The target is a bacterial ATP-cone domain-containing protein.

Target sequence: MQAKLVNKVVIKRNGHVVDWDSFRIQTAVFKAAINGKYKDKPLHANMIANNVTKVVEKVIAELSFEKIEIETIQNQVIKQLNDFDKDVARDFLAYKTKQNIEQRH

Starting antibody Fv, numbered sequentially along each chain: VH: QITLKESGPTLVKPTQTLTLTCSFSGFSLSAADLAVGWIRQPPGKALEWLALIVSADETAHTTSLKTRLTISKDTSKNQVVLTMTNMDPVDTATYYCARGRVDVEEFGIFFDIWGQGTTVTVSS VL: ELVLTQPPSVSAAPGQKVTISCSGSSSKFRHLQVSWYQQLPGTAPKLLIYDSNKRASGIPDRFSGSKSGTSATLGITGLQTGDEADYYCGTFELKRFVVVFGGGTELTVL

Computed backbone of the complex, before any changes:
């Protein structure tokens, strides 16, 4: 799984290409959880972040394409968050609306 | 002024359960960005993190000792309790409790205020 | 599992500068923040640096921290005999939600 992700690159909206880095997904989900519903429960926020990141990694690793559009990743994160916790998904979407989500890897 | 102080037995026998209490003042473990942790140090050896507890009773433990460690709190007494089962002579160490800070922006946990430590000897 | 490696000892004369390294065994360490602790003989550890480069309250500016890639560094300038201590790096591994300490470095001021 990780070997398949090593070959993936992310195409940002401005056309720039960066290497895949799951840490950016993990930290973005963690921040959405810890700054909202789970503000006093860092371990639960971390569990959500880890679980969502693992499923997104699996989905992206199974794609035949090596060049992945940033929006594909964002849509998958939102989809997986909705399956785990709709409140965190709502907060993640609100955060991304206010922020430049090109910071992920 | 923020202080933490460890208390408990200084001598235990092999196989016994160790119970240590951290009594703290000057802060409350009700704030979301605070934790209390336990760290030990065998004589002449390095620091080893054992466990921590945060305000919502969430706990974390070092992987190698997870089945032997329990950490809990009594918010009304400003106390945190560490229990370690099946003590062995290799567990002889100075045990510290410390206040942890959770920096959610940088994803860091660090211990900014430490107790003086209590030395526990495990011997027949 | 992440291991932090420090040199066992370093030494320098009073007034000089010394650096103490902390290397992570995993490339994931490049994303993690580092804290530094001073342990004077017979005392509890004291926080010097948090978030890799921020000094704790009351720590003089001759103590500094930096991090690049999988290596973090504690710098001490204007060495004093009172700086003779053990120094530990620490980090928080987010994925496992655990704290990890390095093996420690004994600083001798000659």
């Amino acid at each position: 799984m990780q070997a398949k992700l090593v070959n993936k690159v992310v195409i940002k909206r401005n056309g720039h290409v960066v290497d895949w880095d799951s840490f950016r997904i993990q930290t973005a989900v963690f921040k959405a959880a810890i700054n909202g519903k789970y503000k006093d429960k860092p371990l639960h926020a971390n569990m959500i972040a880890n679980n969502v990141t693992k499923v997104v990694e699996k989905v992206i690793a199974e794609l035949s394409f090596e060049k992945i559009e940033i929006e594909t990743i964002q849509n998958q994160v939102i989809k997986q968050l909705n399956d785990f916790d709709k409140d965190v998904a709502r907060d993640f979407l609100a955060y991304k609306t206010k922020q430049n989500i090109e910071q992920r890897h | 002024q923020i202080t933490l102080k460890e208390s408990g037995p200084t001598l235990v026998k092999p196989t016994q359960t160790l119970t240590l209490t951290c009594s703290f003042s000057g802060f409350s473990l009700s704030a979301a960005d605070l934790a209390v942790g336990w760290i030990r140090q065998p004589p002449g050896k390095a620091l080893e993190w054992l466990a921590l507890i945060v305000s919502a009773d969430e706990t974390a433990h070092t992987t190698s000792l997870k089945t032997r460690l329990t950490i809990s709190k009594d918010t009304s007494k400003n106390q945190v309790v560490l229990t370690m089962t099946n003590m062995d002579p290799v567990d002889t160490a100075t045990y510290y409790c410390a206040r942890g800070r959770v920096d959610v922006e940088e994803f860091g946990i660090f211990f900014d205020i430490w107790g003086q430590g209590t030395t526990v000897t495990v011997s027949s | 599992e992440l291991v932090l490696t420090q040199p066992p000892s370093v030494s320098a004369a009073p007034g000089q500068k010394v650096t103490i390294s902390c290397s992570g065994s995993s490339s994931k360490f490049r994303h993690l923040q580092v804290s530094w602790y001073q342990q004077l003989p017979g005392t509890a550890p004291k926080l010097l640096i948090y978030d890799s480069n921020k000094r704790a309250s009351g720590i003089p500016d001759r103590f500094s921290g930096s991090k690049s890639g999988t290596s973090a560094t504690l710098g001490i300038t204007g060495l004093q005999t009172g700086d003779e201590a053990d120094y530990y790096c620490g980090t928080f591994e987010l994925k496992r939600f655990v704290v990890v300490f390095g093996g420690g470095t004994e600083l001798t001021v000659l």

Every structure and binding outcome described here is a computational prediction, not a measurement.

## Candidate 1: heavy-chain E58V

The substitution E58V, in CDR-H2, ranks worse than the parent sequence, the best design so far. Heavy-chain Glu58 rests against target Lys41 and Leu43 and hydrogen-bonds to the backbone of Leu43 and His44. Valine's short hydrocarbon side chain cannot make those bonds, and the model finds no reliable placement for this antibody.

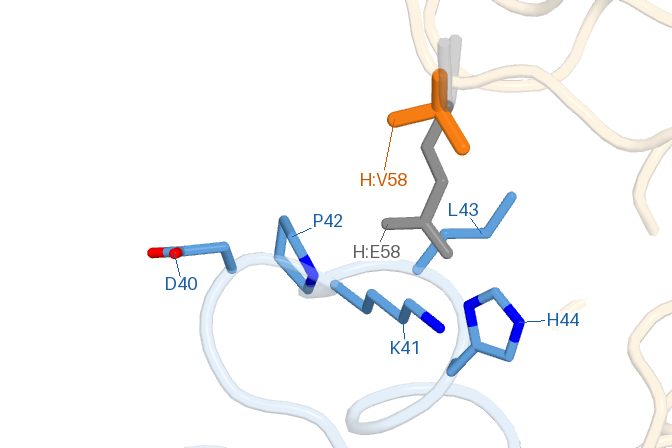
Heavy-chain E58V near target Lys41, Leu43 and His44, with the old side chain gray, the new one orange and target residues blue. Only one of the repeated predictions is pictured each time, with dashes for its possible hydrogen bonds; the text counts only contacts that most of the models share.

## Candidate 2: heavy-chain E58F

With E58F, the antibody is also less likely to bind, by the model. Phenylalanine offers more surface than valine for packing against target Leu43, yet the arrangement of the complex is again uncertain. Extra bulk appears not to replace glutamate's hydrogen-bonding carboxylate.

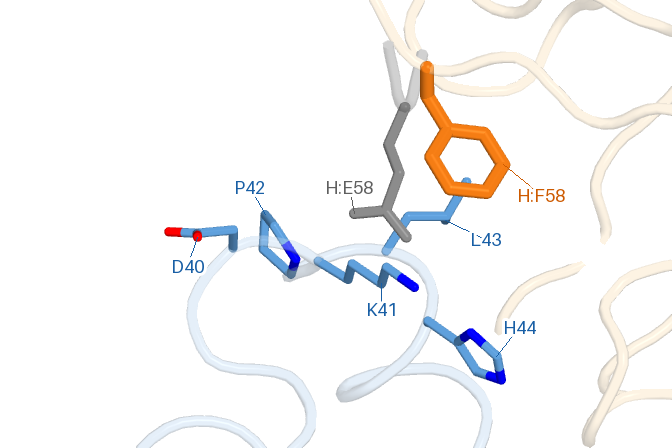
Heavy-chain E58F beside target residues Asp40 through His44.

## Candidate 3: heavy-chain V104I

V104I, in CDR-H3, is computed to be unfavorable. Heavy-chain Val104 makes a hydrophobic contact with Ile34 on a target helix. Isoleucine is only one carbon larger, so the fit may already be snug, but the predicted complex is too uncertain to show a cause.

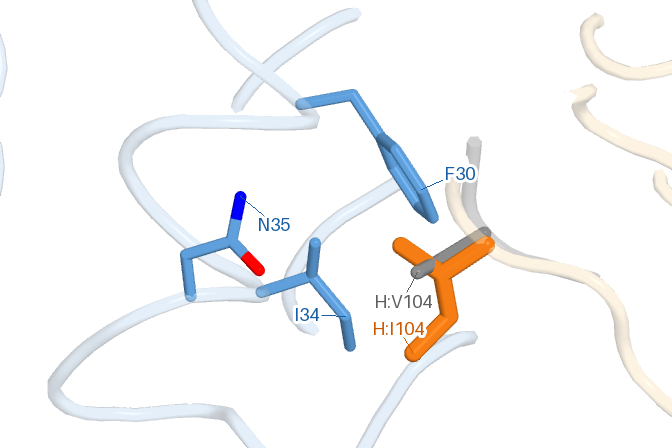
Heavy-chain V104I with target Phe30, Ile34 and Asn35.

## Candidate 4: heavy-chain F107I

F107I, also in CDR-H3, ranks far better and enters the parent sequence. Heavy-chain Phe107 lies against target Thr27, Phe30 and Lys31, whereas isoleucine keeps only Phe30 and Lys31. Nearby, heavy-chain Glu105 trades its salt bridge with target Lys31 for a backbone hydrogen bond to the same residue, and light-chain Lys95 gains a backbone hydrogen bond to target Asn46.

A smaller side chain that is still hydrophobic may let the loops settle more comfortably against the target's helices. Touching more residues does not necessarily mean fitting better.

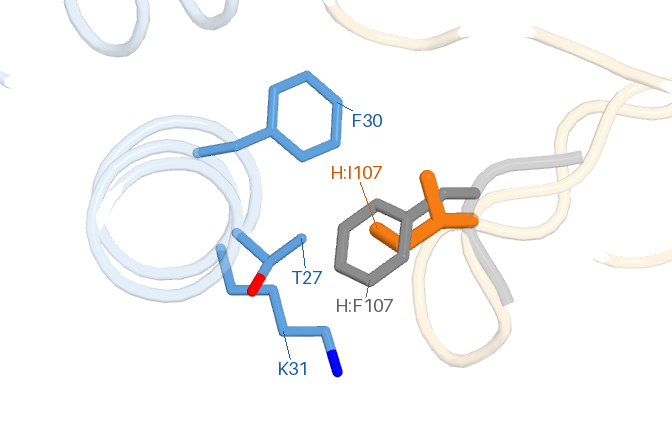
Heavy-chain F107I with target Thr27, Phe30 and Lys31.

## Candidate 5: heavy-chain A60L

The CDR-H2 substitution A60L is predicted to be damaging. Heavy-chain Ala60 only grazes target Leu43. Leucine reaches target His44, but the antibody sits differently on the target, suggesting that the larger side chain is accommodated at the expense of the original fit.

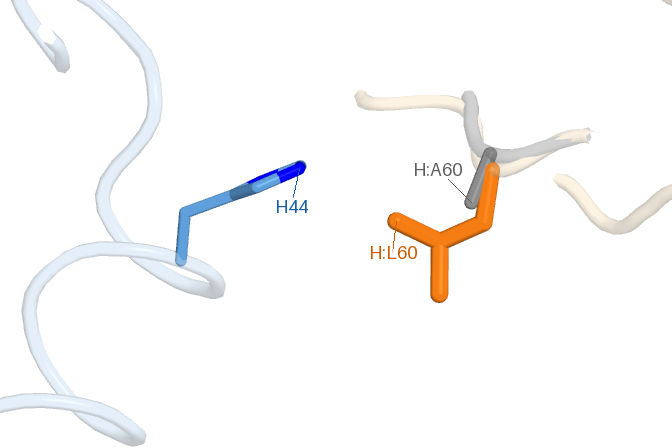
Heavy-chain A60L near target His44, with the previous antibody superimposed on the new pose.

## Candidate 6: light-chain K95S

K95S, in CDR-L3, ranks worse. Light-chain Lys95 hydrogen-bonds through its backbone to target Asn46 and Asn50, and serine preserves these bonds. The contacts therefore do not explain the drop.

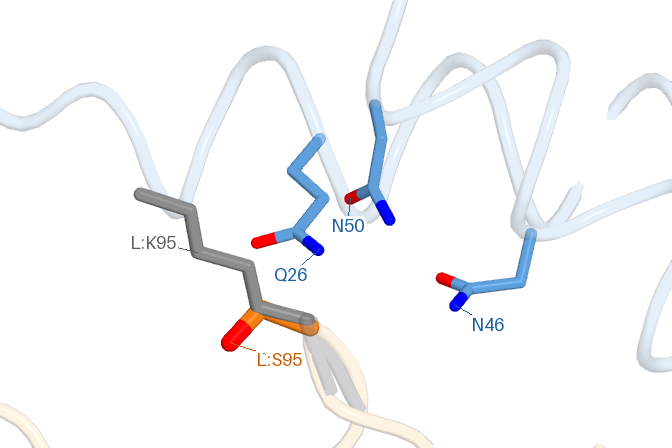
Light-chain K95S with target Gln26, Asn46 and Asn50.

## Candidate 7: light-chain K95L

By the model, K95L makes the antibody far less likely to bind. The backbone hydrogen bond to target Asn50 survives, but the one to Asn46 is lost. A branched, nonpolar side chain may suit these polar surroundings poorly. Since serine keeps the bonds and still falls short, lysine's length or charge probably contributes too.

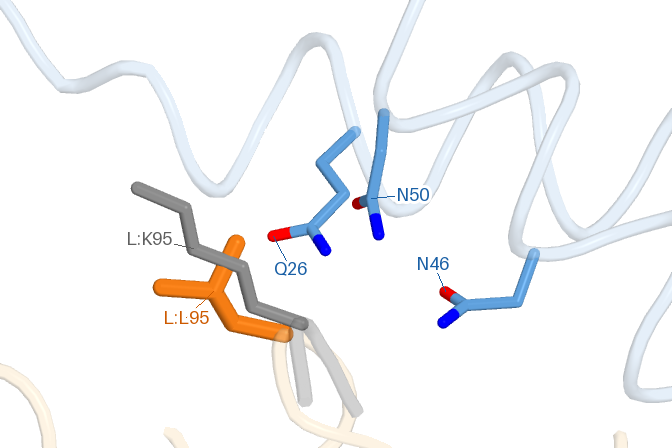
Light-chain K95L beside target Gln26, Asn46 and Asn50.

## Candidate 8: heavy-chain V102L

V102L, in CDR-H3, is predicted to be advantageous and is carried forward. Heavy-chain Val102 has no consistent contact with the target, while leucine reaches target Pro42. Its extra length plausibly fills a gap beside the nonpolar proline ring, adding packing while the other contacts stay in place.

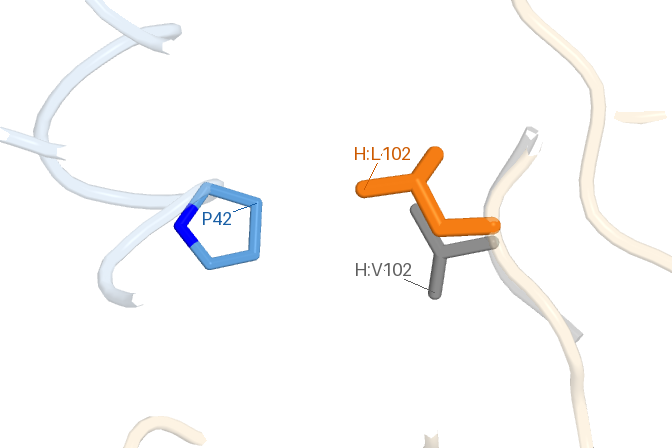
Heavy-chain V102L next to target Pro42.

## Candidate 9: heavy-chain T59L

T59L, in CDR-H2, is computed to be unfavorable. Threonine and leucine alike merely brush target Leu43, and heavy-chain Glu105 regains its salt bridge with target Lys31. Nothing in these contacts clearly accounts for the result, and the added salt bridge is not enough to improve the design.

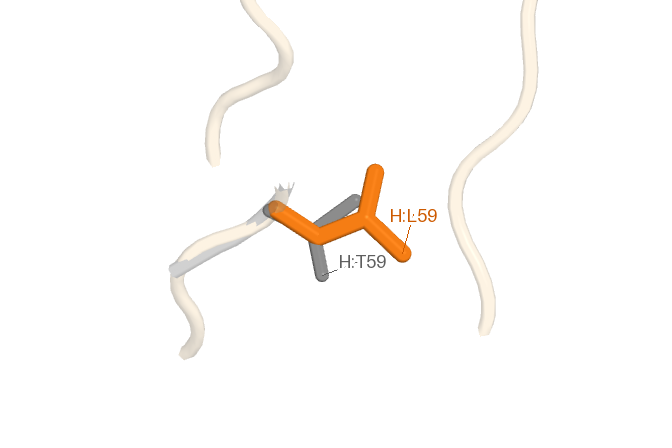
Heavy-chain T59L, with no target residue near enough to be drawn.

## Candidate 10: heavy-chain G100A

G100A is predicted to be tolerated, ranking about level with the parent sequence, which keeps its glycine. Neither residue makes steady contact with the target from this CDR-H3 position, so the added methyl group seems to have little to offer or disturb.

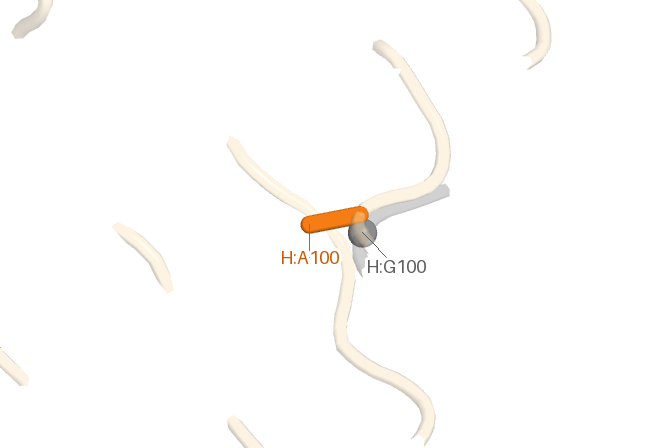
Heavy-chain G100A, with no target residue within drawing range.

## Candidate 11: heavy-chain V54F

The CDR-H2 substitution V54F is computed to be favorable and joins F107I and V102L in the parent sequence. Heavy-chain Val54 touches target Pro42, while phenylalanine spans both Pro42 and Leu43. The broad aromatic ring likely covers more of this hydrophobic patch, which heavy-chain Leu102 and light-chain Phe97 also contact.

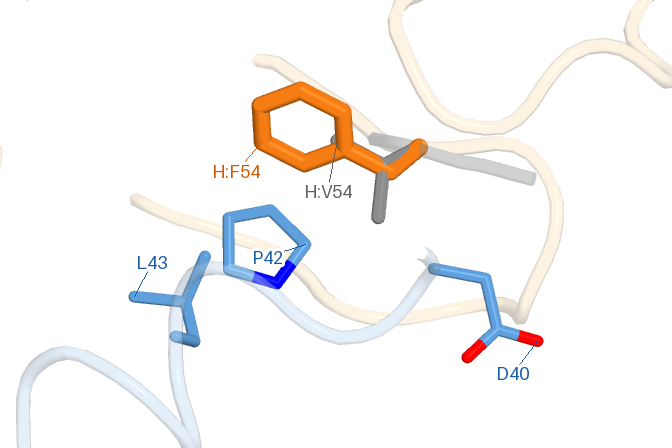
Heavy-chain V54F with target Asp40, Pro42 and Leu43.

## Candidate 12: light-chain K95P

K95P ranks far worse. Proline retains the backbone hydrogen bonds to target Asn46 and Asn50 and adds contact with Gln26. However, neighboring light-chain Leu94 loses both its packing and its backbone hydrogen bond with target Asn46, while it and light-chain Leu32 now touch target Phe23. Proline's constrained backbone may reshape CDR-L3, at a cost the new contacts do not repay.

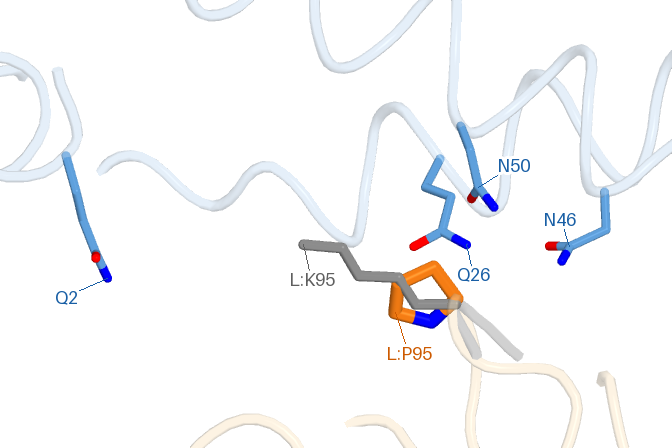
Light-chain K95P with target Gln2, Gln26, Asn46 and Asn50.

## Candidate 13: heavy-chain E58R

E58R is predicted to be severely damaging. Glutamate's packing and its hydrogen bonds to the target backbone disappear, leaving arginine in only glancing contact with target Leu43. Leu43 and His44 lie near the start of a helix, where exposed backbone NH groups generally welcome a negatively charged acceptor. Arginine, a positively charged donor, is probably a poor match.

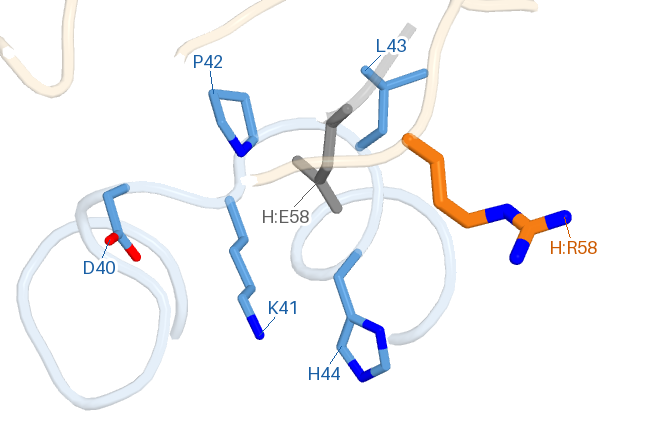
Heavy-chain E58R near target Lys41, Leu43 and His44.

## Candidate 14: heavy-chain L102F

L102F ranks about the same as the parent sequence, so leucine stays. Phenylalanine keeps the contact with target Pro42 and extends to target Phe30, with no clear predicted benefit. Taken together, valine, leucine and phenylalanine suggest that reaching Pro42 is what counts at this position.

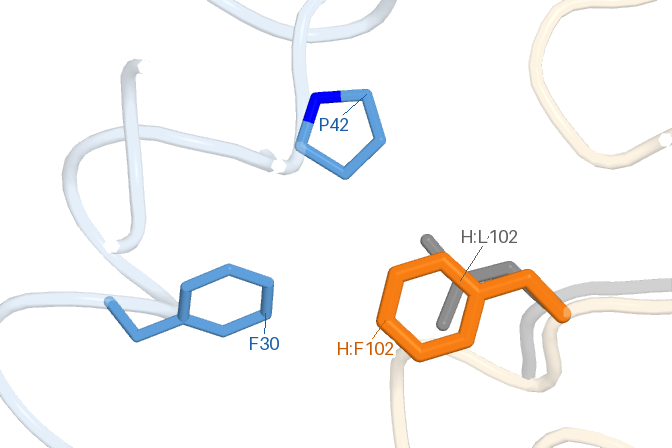
Heavy-chain L102F with target Phe30 and Pro42.

## Candidate 15: light-chain L94Y

With L94Y in CDR-L3, the model finds the antibody far less likely to bind. Light-chain Leu94 nestles against target Gln26, Phe30 and Asn46. Tyrosine keeps Gln26 and Phe30, adds Phe23 and Thr27, and hydrogen-bonds to Thr27, including its backbone. It stops packing against Asn46, although its own backbone still bonds to that residue.

The contacts alone do not explain so large a drop. Tyrosine may be too bulky here, and it is suggestive that K95P also removes this position's packing against target Asn46.

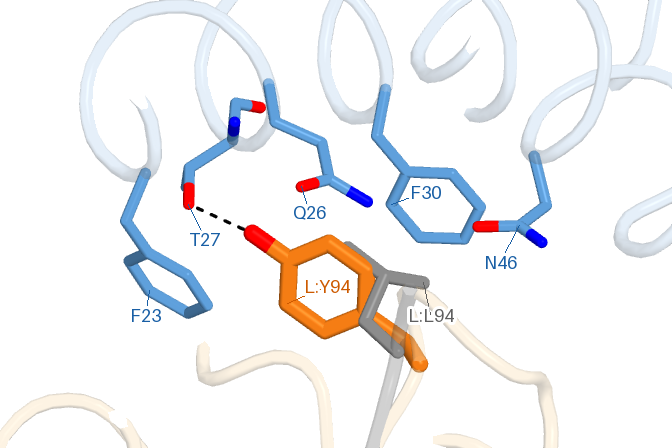
Light-chain L94Y among target Phe23, Gln26, Thr27, Phe30 and Asn46.

## Candidate 16: heavy-chain E58M

E58M is computed to be strongly unfavorable. Methionine lies against target Lys41 and Leu43, as glutamate does, and also against His44, but the hydrogen bonds to the target backbone are gone. Because the packing survives, this candidate points most clearly to the carboxylate as the valuable part of heavy-chain Glu58.

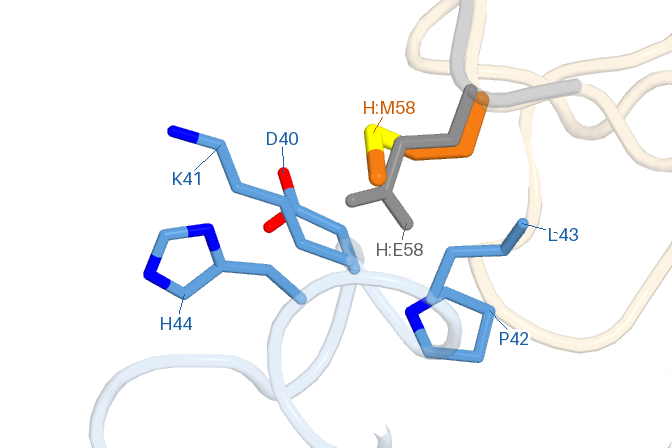
Heavy-chain E58M with target Lys41, Leu43 and His44.

## Candidate 17: heavy-chain E58Y

E58Y ranks far worse than the parent sequence. The model settles on no dependable binding arrangement, so tyrosine's contacts cannot be read. Its hydroxyl can form hydrogen bonds, but a neutral group at the end of a rigid ring presumably cannot mimic glutamate against the backbone of target Leu43 and His44.

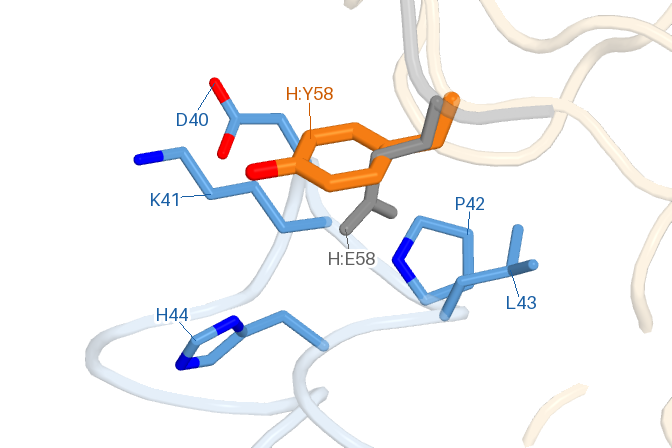
Heavy-chain E58Y beside target residues Asp40 through His44.

## Candidate 18: heavy-chain I107T

I107T is predicted to be damaging. Heavy-chain Ile107 sits against target Phe30 and Lys31, and threonine gives up both for Thr27. Although branched like isoleucine, threonine is smaller and more polar, which likely makes it a poorer partner for the phenyl ring and the hydrocarbon stem of the lysine.

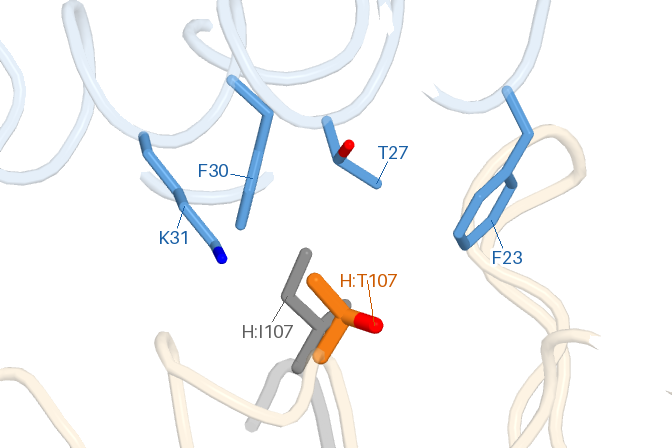
Heavy-chain I107T with target Phe23, Thr27, Phe30 and Lys31.

## The final design

The best design overall is candidate 11, which carries the heavy-chain substitutions V54F, V102L and F107I on an unchanged light chain. It ranks far better than the starting antibody, and its interface is predicted with confidence.

Final sequence: VH: QITLKESGPTLVKPTQTLTLTCSFSGFSLSAADLAVGWIRQPPGKALEWLALIFSADETAHTTSLKTRLTISKDTSKNQVVLTMTNMDPVDTATYYCARGRLDVEEIGIFFDIWGQGTTVTVSS VL: ELVLTQPPSVSAAPGQKVTISCSGSSSKFRHLQVSWYQQLPGTAPKLLIYDSNKRASGIPDRFSGSKSGTSATLGITGLQTGDEADYYCGTFELKRFVVVFGGGTELTVL

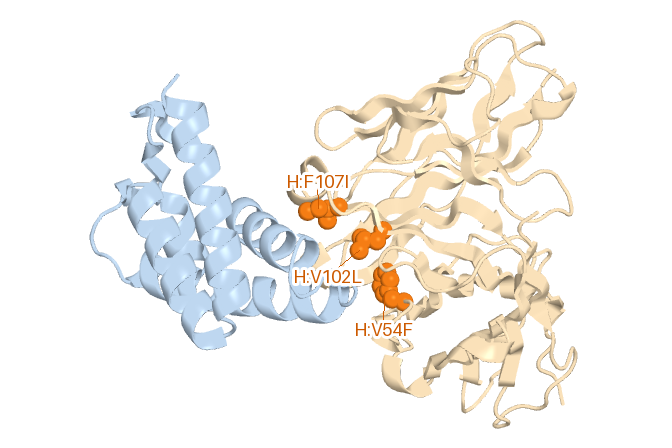
The whole final complex, with the target pale blue, the antibody pale orange and the side chains that differ from the start as orange spheres.

## What this target wants from a binder

The predictions favor hydrophobic coverage of target Pro42 and Leu43, supplied by an aromatic ring at heavy-chain 54 and leucine or phenylalanine at heavy-chain 102. Beside that patch, they favor glutamate at heavy-chain 58, hydrogen-bonded to the backbone of target Leu43 and His44. Every aliphatic, aromatic or positively charged replacement tried there ranks worse.

Along the target helix bearing Phe30, Lys31 and Ile34, the preference is for compact, branched hydrophobic residues: isoleucine at heavy-chain 107 and valine at heavy-chain 104. Larger side chains fare worse at both positions, as does polar threonine at 107.

In CDR-L3, the model prefers light-chain Leu94 and Lys95, whose backbones engage target Asn46 and, for Lys95, Asn50. Tyrosine at 94 and serine, leucine or proline at 95 are disfavored. Light-chain His31 and Phe97 and heavy-chain Ala32, Ala56 and Glu105 complete the modelled interface, though no substitution tests them.

Finally, the predictions argue against leucine at the marginal heavy-chain positions 59 and 60. They favor added bulk where it reaches the target's Pro42 and Leu43 patch and leaves the surrounding hydrogen bonds intact.